Reading an Arginine-Lined Groove: A Binder Design Worked Through by Questions

The target is a polyketide cyclase from Actinomycetota, possibly one domain of a longer protein. The site poses a mixed chemical problem. One long target helix offers greasy side chains along part of its length and several positively charged arginines further on, while a nearby strand and loop add a small patch with a glycine and an isoleucine. A binder has to bury oily surface and answer positive charge within one compact footprint.

Target sequence: MRSNHIAMSLVINVPIEKVWAALADWESQGEWMLQTTVEVTSEIREGVGTSIAAFTGIGKFGIIDHMSVTSWNPPHVCDVIHTGKIIRGTGRFKLTSLSAQSTRFDWSEEILAPRAIFLLIAPGLYAGVRISLSALRRQLHQRK

The starting binder is a small protein of two helices joined by an acidic loop. Its first helix faces the target's strand patch and part of the long helix; its second helix runs along the long helix.

Starting binder sequence: ELEKIFEEFKEFLKKFYAAMKEKAEEQIEEDDGEDREDLEEALKLVAEASKESMKALNEIFEIILEIAEKQ

Folding the sequences together gives this model.
């Protein structure tokens, strides 16, 4: 088991608060996140200690990603830890205001996996995240 | 049995990669050019991931069958 890093960035031409609201609305993430549904499993729904279960798959077959929020600094940074049996590691989304109408979004993950397994899944993972973030950007641009 | 479970998992992966391809193609059709190059690269990565994962799964299954025959 080793920590494996994956990251990507994009610019979204909306105010930082709108980008943050879309990301922090956990259960609405399924609207743009590829083949994924999200449930908040804790009583609190934002801030440190929020628990989230994301199911990615087709029909009943898929992978459940259990996460807990470990850092919450709106509208800029949210950190999570992956707490399930299948997916382990940490994640971060970070927003930076470029202007009143433009936000830089930085997404990153440290995934705990054997390097051979990570290299096998990494192209698919990268593609899936890129497709999802492009959909998020399009959704936010349309809401303008 | 093992063979049936293995074939069902392979079918799941084929469907998942097909869904990724379909979503990327939808976005390319709707795109005014801003994301096109990134989405075209994502399509190439989906195809590569699908091919390589099928190869890896077939190899793993053959190893598992050999172990099971020794039992």
């Amino acid at each position: 088991m080793r920590s494996n890093h994956i990251a990507m960035s994009l610019v979204i031409n909306v105010p930082i608060e709108k980008v943050w609201a879309a990301l922090a609305d956990w259960e609405s993430q399924g609207e743009w996140m590829l083949q994924t549904t999200v449930e908040v499993t804790s009583e609190i729904r934002e801030g440190v200690g929020t628990s989230i279960a994301a199911f990615t798959g087709i029909g009943k077959f898929g992978i459940i990603d259990h996460m807990s929020v470990t850092s919450w600094n709106p509208p800029h940074v949210c950190d999570v830890i992956h707490t399930g049996k299948i997916i382990r590691g940490t994640g971060r989304f970070k927003l930076t205001s470029l202007s009143a109408q433009s936000t830089r979004f930085d997404w990153s993950e440290e995934i705990l996996a054997p390097r051979a397994i990570f290299l096998l899944i990494a192209p698919g993972l990268y593609a899936g995240v890129r497709i999802s973030l492009s959909a998020l950007r399009r959704q936010l641009h349309q809401r303008k | 049995e093992l063979e049936k479970i293995f074939e069902e998992f392979k079918e799941f992966l084929k469907k998942f990669y097909a869904a990724m391809k379909e979503k990327a193609e939808e976005q390319i059709e709707e795109d005014d050019g801003e994301d096109r190059e990134d989405l075209e690269e994502a399509l190439k990565l989906v195809a590569e991931a699908s091919k390589e994962s099928m190869k890896a799964l077939n190899e793993i299954f053959e190893i598992i069958l050999e172990i099971a025959e020794k039992q």

Both the structures and the outcomes below are computed predictions, judged at the binding interface, not laboratory measurements. Whether any of these designs really binds is unknown. Each candidate is compared with the incumbent, the best design so far.

1. What happens with threonine in place of Phe16, in the middle of the binder's first helix?
Result: With threonine in place of Phe16, predicted binding is far weaker, and the incumbent stays. In the incumbent, Phe16 lies against the target's Gln35, Thr56, Gly57 and Ile58. The candidate has no reliably predicted placement on the target, so its new contacts cannot be read. A likely reason is that threonine is smaller and more polar, and gives up the broad aromatic surface that covers this patch.

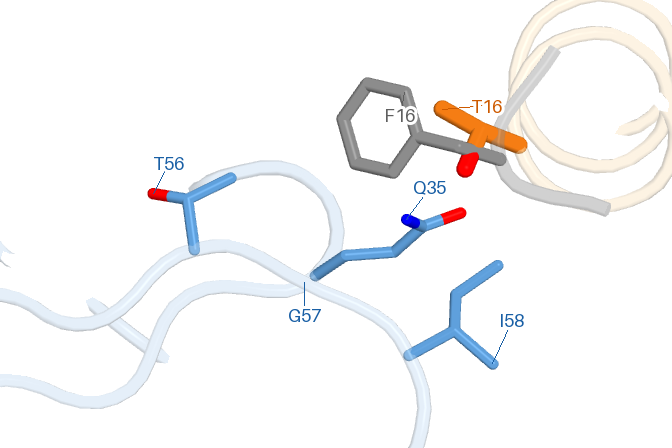
Close-up of threonine in place of Phe16, with the old side chain gray, the new one orange and the target's Gln35, Thr56, Gly57 and Ile58 blue. The close-ups each come from a single predicted structure, whose polar contacts are dashed; the description keeps to bonds found in a majority of the models.

2. What do two mutations on the second helix do together: methionine in place of Ala42 and tryptophan in place of Leu45?
Result: The pair, methionine at 42 and tryptophan at 45, is predicted to destabilize the complex by a large margin, so neither is carried forward. Ala42 had rested on the target's Ala127 and Ile131, and Leu45 on Pro123 and Tyr126. Again the model does not settle on a dependable placement. Both new side chains are larger, and the combined bulk may not fit here, but the pair cannot show which mutation matters more.

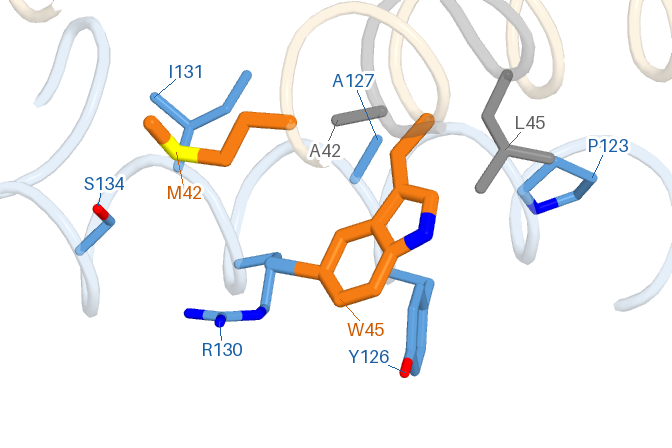
Close-up of methionine in place of Ala42 and tryptophan in place of Leu45, with the target's Pro123, Tyr126, Ala127, Arg130, Ile131 and Ser134.

3. What does asparagine do in place of Asp35, in the loop between the helices?
Result: With asparagine in place of Asp35, predicted binding is stronger, and this candidate becomes the incumbent. Asp35 had formed salt bridges with the target's Arg137 and Arg138 while touching Ser134. Asn35 still touches Ser134 and hydrogen-bonds to Arg137. Around it, the binder's Glu30 now pairs with Arg138 and Asp38 with Arg137, although Asp31 loses its salt bridge to Arg138. Removing one negative charge from a crowded acidic loop may let neighboring acids share the arginines better.

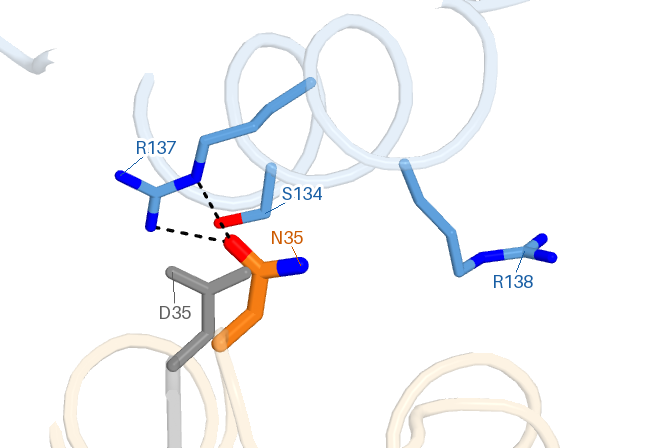
Close-up of asparagine in place of Asp35, with the target's Ser134, Arg137 and Arg138.

4. How does aspartate compare with glutamate at position 34, next door in the same loop?
Result: Aspartate in place of Glu34 is expected to reduce affinity, a plain loss, and the incumbent is kept. Glu34 hydrogen-bonds to the target's His141; Asp34 only grazes His141 and Arg137. The charge is unchanged but the side chain is shorter, so lost reach is the probable cause.

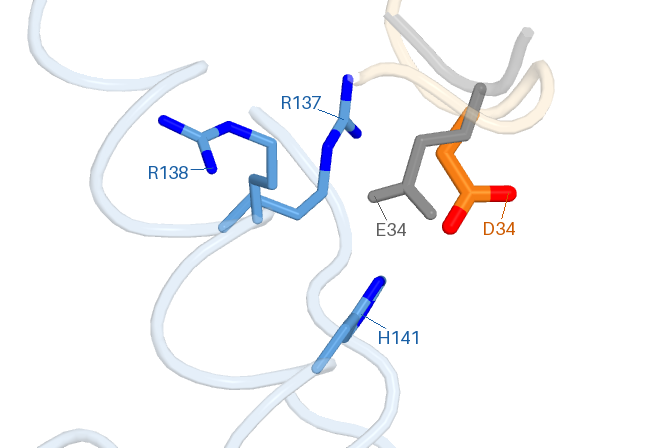
Close-up of aspartate in place of Glu34, with the target's Arg137, Arg138 and His141.

5. What follows from isoleucine in place of Ala42, on the second helix?
Result: The predicted effect of isoleucine at position 42 is positive, and the mutation joins the incumbent. Ala42 had touched the target's Ala127 and Ile131; Ile42 lies on Arg130 and Ile131. Elsewhere, the binder's Tyr17 gains a hydrogen bond to the backbone of Gly124, and Gln27 gains one to Ser134, while Ala24 gives up its contact with Ile131. The larger oily side chain probably covers more of the target's helix than alanine could.

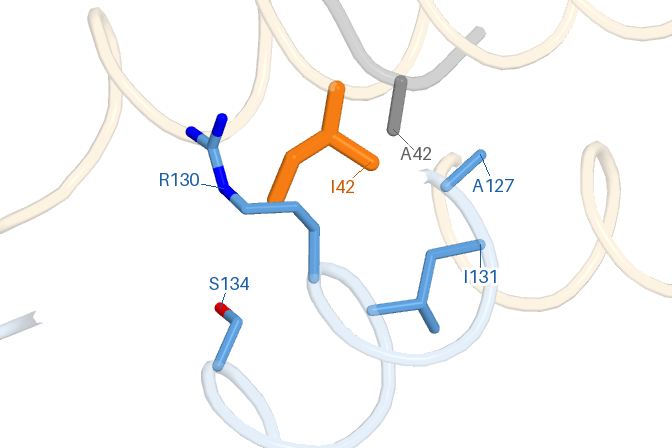
Close-up of isoleucine in place of Ala42, with the target's Ala127, Arg130, Ile131 and Ser134.

6. Does it matter if serine takes the place of Asp31, at the start of the loop?
Result: Serine in place of Asp31 is predicted to destabilize the complex, and the incumbent stands. Neither side chain holds a lasting contact with the target, so direct contacts do not explain the drop. Nearby, the backbone of Glu30 loses its hydrogen bond to the target's Arg138, and Met20 moves from Ala127 to Gly124. Losing a negative charge near an arginine-rich surface may also contribute.

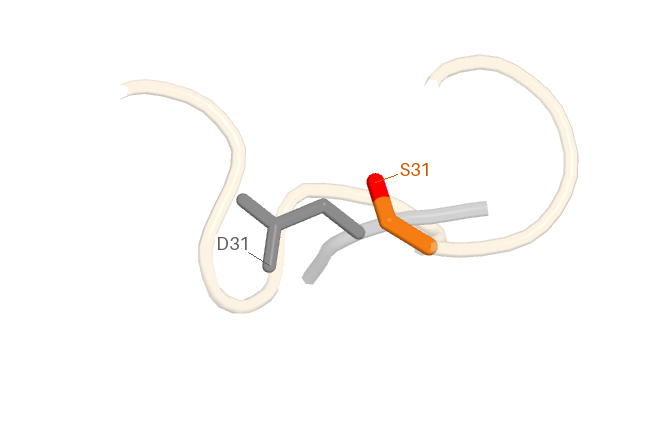
Close-up of serine in place of Asp31, with no target residue close enough to be drawn.

7. Can leucine stand in for Met20, on the first helix?
Result: With leucine in place of Met20, predicted binding is much weaker, and the methionine stays. Met20 reaches the target's Leu34, Ala127 and Ile131; Leu20 keeps Leu34 and Ile131 but not Ala127. The binder's Phe16 also shifts, touching Gly124 and leaving Gln35, Thr56 and Ile58. Both side chains are oily, so the difference probably lies in shape and reach.

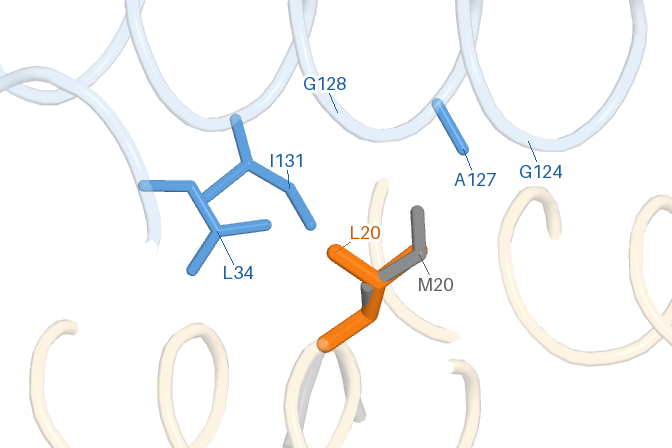
Close-up of leucine in place of Met20, with the target's Leu34, Gly124, Ala127, Gly128 and Ile131.

8. What if leucine replaces Met20 while leucine also replaces Ile5, near the start of the first helix?
Result: The double mutation, leucine at both 5 and 20, is expected to reduce affinity greatly, and the incumbent is unchanged. Position 5 has no lasting target contact before or after. Leu20 again lacks the contact with Ala127, Phe16 leaves Gln35 and Thr56, and Gln27 loses its hydrogen bond to Ser134. Since leucine at 20 alone already brings a large loss, the change at position 5 evidently does not rescue it; its own effect remains unknown.

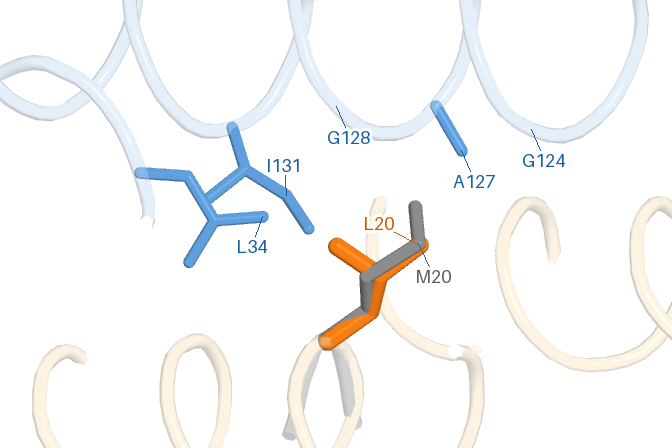
Close-up of leucine in place of Met20, with the target's Leu34, Gly124, Ala127, Gly128 and Ile131.

9. What happens if aspartate returns in place of Asn35, now that Ile42 is present?
Result: Aspartate in place of Asn35 has a strongly negative predicted effect, so asparagine is retained. Asn35 hydrogen-bonds to the target's Arg137; Asp35 instead makes a salt bridge with Arg138, and the backbone of Glu30 loses its hydrogen bond to that same arginine. A salt bridge is gained, yet the whole is worse, which fits the idea that one more acid overcrowds this loop.

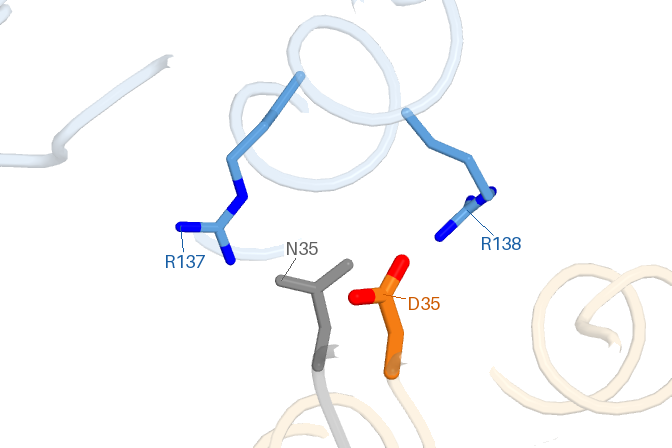
Close-up of aspartate in place of Asn35, with the target's Arg137 and Arg138.

10. What do glycine in place of Glu1 and valine in place of Ala19 do together, one at the chain's start and one on the first helix?
Result: With glycine at 1 and valine at 19, the candidate is predicted to stabilize the complex, and both mutations enter the incumbent. Position 1 has no lasting target contact in either version. Ala19 merely brushed the target's Gln35, whereas Val19 rests on Gln35 and Ile58. The extra oily surface of valine is a plausible source of the gain, but the two mutations were not separated.

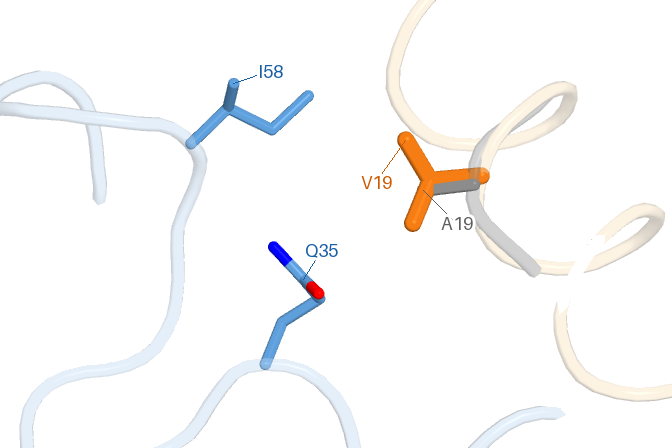
Close-up of valine in place of Ala19, with the target's Gln35 and Ile58.

11. How does leucine in place of Met20 fare now that Val19 sits beside it?
Result: Leucine at position 20 again makes predicted binding far weaker, and the incumbent keeps Met20. The contact with the target's Ala127 disappears from this position, though the binder's Leu45 picks it up. Phe16 no longer touches Leu34 or Gly57. As before, leucine's different shape probably fills this spot less well.

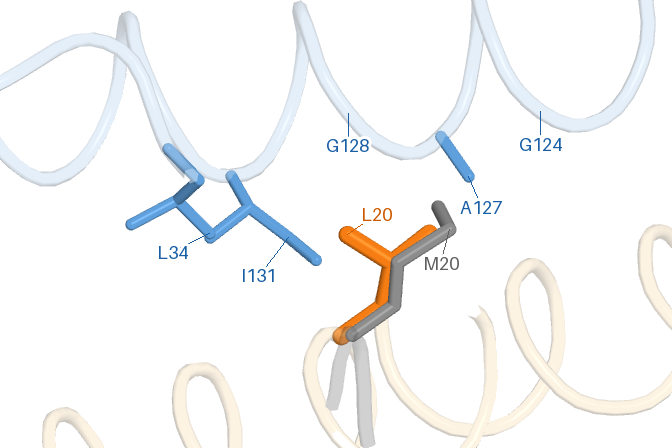
Close-up of leucine in place of Met20, with the target's Leu34, Gly124, Ala127, Gly128 and Ile131.

12. Does reversing the charge matter when glutamate takes the place of Lys23, on the first helix?
Result: Glutamate in place of Lys23 leaves predicted affinity about level, and the incumbent is kept. Lys23 rests on the target's Leu34; Glu23 touches Leu34 and Ile131. Asn35 gains a contact with Arg137, while Phe16 loses Gly57. These neighbors at position 23 are oily, which may be why the sign of the charge counts for little.

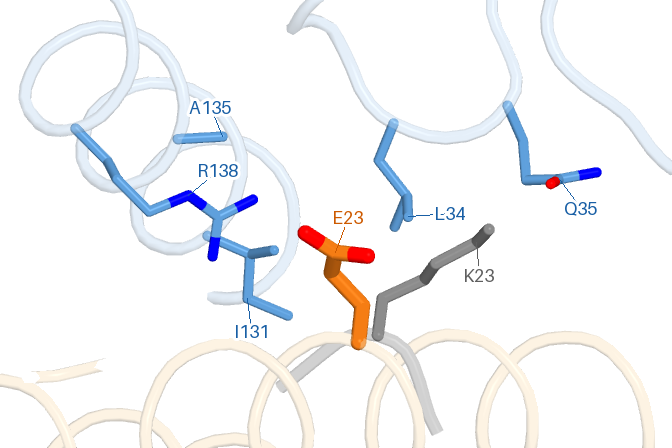
Close-up of glutamate in place of Lys23, with the target's Leu34, Gln35, Ile131, Ala135 and Arg138.

13. What does aspartate do in place of Ser53, on the second helix?
Result: Aspartate in place of Ser53 is expected to reduce affinity, and serine stays in the incumbent. Ser53 hydrogen-bonds to the backbone of the target's Leu120; Asp53 only skims that residue. Nearby, Glu52 loses Pro123, and Ala56 loses Leu119 and Leu120. A charged side chain is probably a poor match for this largely oily stretch.

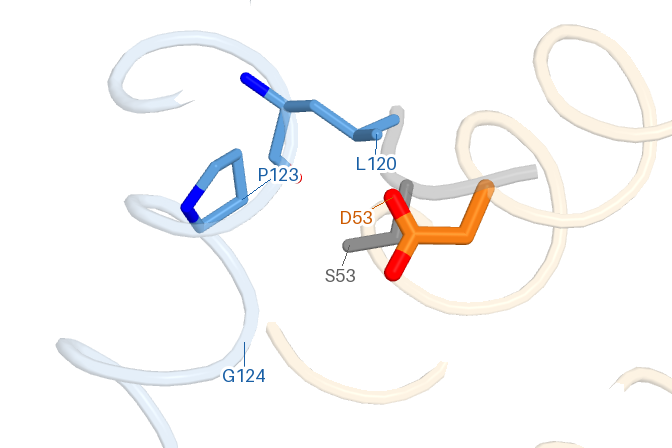
Close-up of aspartate in place of Ser53, with the target's Leu120, Pro123 and Gly124.

14. Is anything lost or gained with alanine in place of Lys15, on the first helix?
Result: Alanine in place of Lys15 is predicted to be neutral, and the incumbent does not change. Either side chain makes only a glancing contact with the target's Ile58. With so little contact to begin with, a small effect is unsurprising.

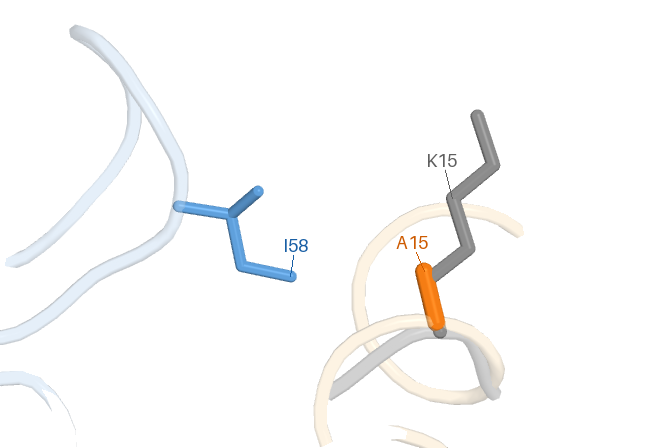
Close-up of alanine in place of Lys15, with the target's Ile58.

15. What do arginine in place of Glu30, at the end of the first helix, and lysine in place of Glu52, on the second, do as a pair?
Result: The pair, arginine at 30 and lysine at 52, shows no clear change in predicted binding, and the incumbent remains. The backbone at position 30 keeps its hydrogen bond to the target's Arg138, although Arg30 brings like charge close to that residue while lying against it. Lys52 still touches Pro123, as Glu52 did. The retained contacts may offset the repulsion, but the separate effects are unknown.

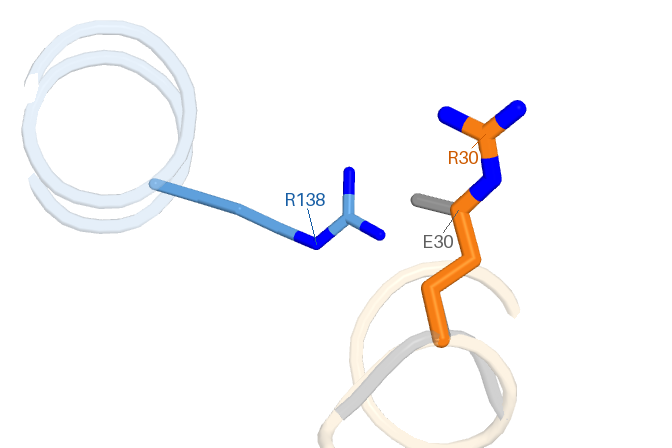
Close-up of arginine in place of Glu30, with the target's Arg138.

16. What happens when tyrosine replaces Phe6, on the first helix, and serine replaces Asp31, in the loop?
Result: With tyrosine at 6 and serine at 31, predicted binding is weaker, and the incumbent holds. Position 6 has no lasting target contact either way. Asp31 lightly touches the target's Arg138, and Ser31 loses even that. The loss of negative charge near an arginine may matter, as serine at 31 also did worse alone, but the share due to Tyr6 is unresolved.

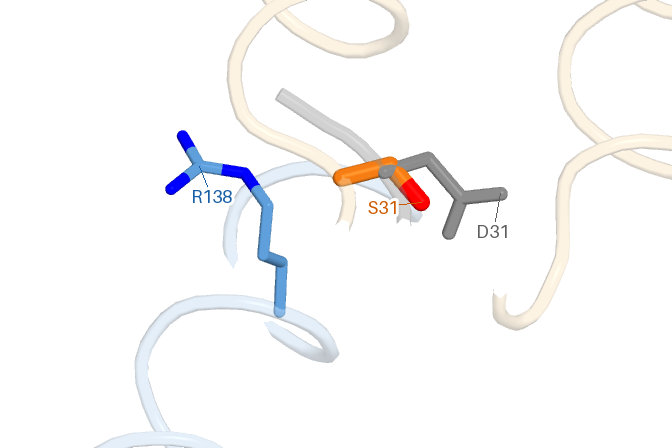
Close-up of serine in place of Asp31, with the target's Arg138.

17. Can threonine replace Ala56, toward the end of the second helix?
Result: Threonine in place of Ala56 is predicted to perform about as well as alanine, so the incumbent is retained. Ala56 touches the target's Leu119 and Leu120; Thr56 touches only Leu120. Both side chains are small, and the remaining contact may be enough.

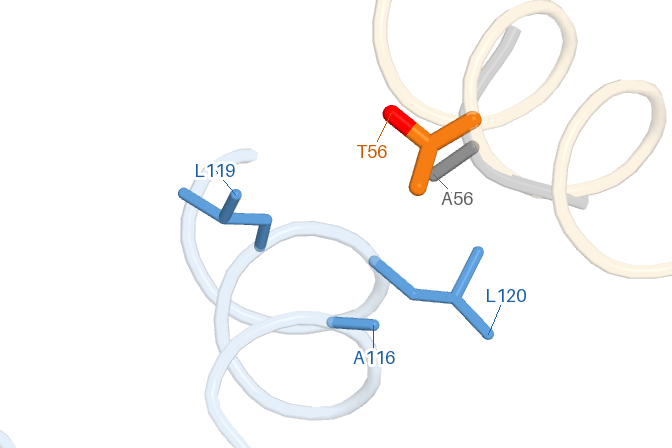
Close-up of threonine in place of Ala56, with the target's Ala116, Leu119 and Leu120.

The best design overall is the candidate from question 10. It carries Gly1, Val19, Asn35 and Ile42, and its predicted binding is far stronger than the starting binder's.

Best binder sequence: GLEKIFEEFKEFLKKFYAVMKEKAEEQIEEDDGENREDLEEILKLVAEASKESMKALNEIFEIILEIAEKQ

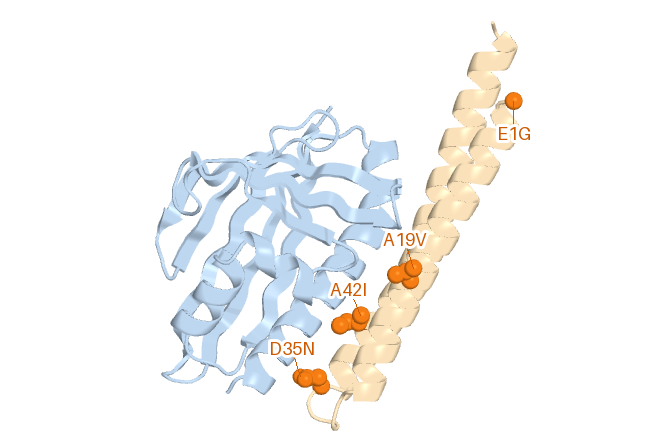
The whole final complex, with the target pale blue, the binder pale orange and the side chains that differ from the start shown as orange spheres.

What this target wants from a binder

The predictions favor a first helix with a continuous oily face. Phe16 covers the target's strand patch, and threonine there does badly. Met20 reaches Leu34, Ala127 and Ile131, and leucine is a poor substitute each time. Valine at 19 looks useful beside them, though it was only tried together with Gly1.

On the second helix, the predictions favor isoleucine at 42, against Arg130 and Ile131. Leu45 is best left alone, with the caution that tryptophan there was only tried alongside Met42. Ser53 suits the backbone of Leu120 better than aspartate does, while position 56 accepts alanine or threonine.

Near the target's arginines, negative charge helps in the right places, not everywhere. The predictions favor asparagine over aspartate at 35, glutamate over aspartate at 34, and aspartate over serine at 31. In the final model, Asp38 pairs with Arg130 and Arg137, and Glu41 with Arg130; neither position was varied.

What to avoid, then, is trimming the oily face, adding an acid at 35 or 53, or assuming that similar side chains are interchangeable. Positions 15 and 23 look tolerant of the changes tried, and so does the pair 30 and 52, so they leave room for adjusting other properties.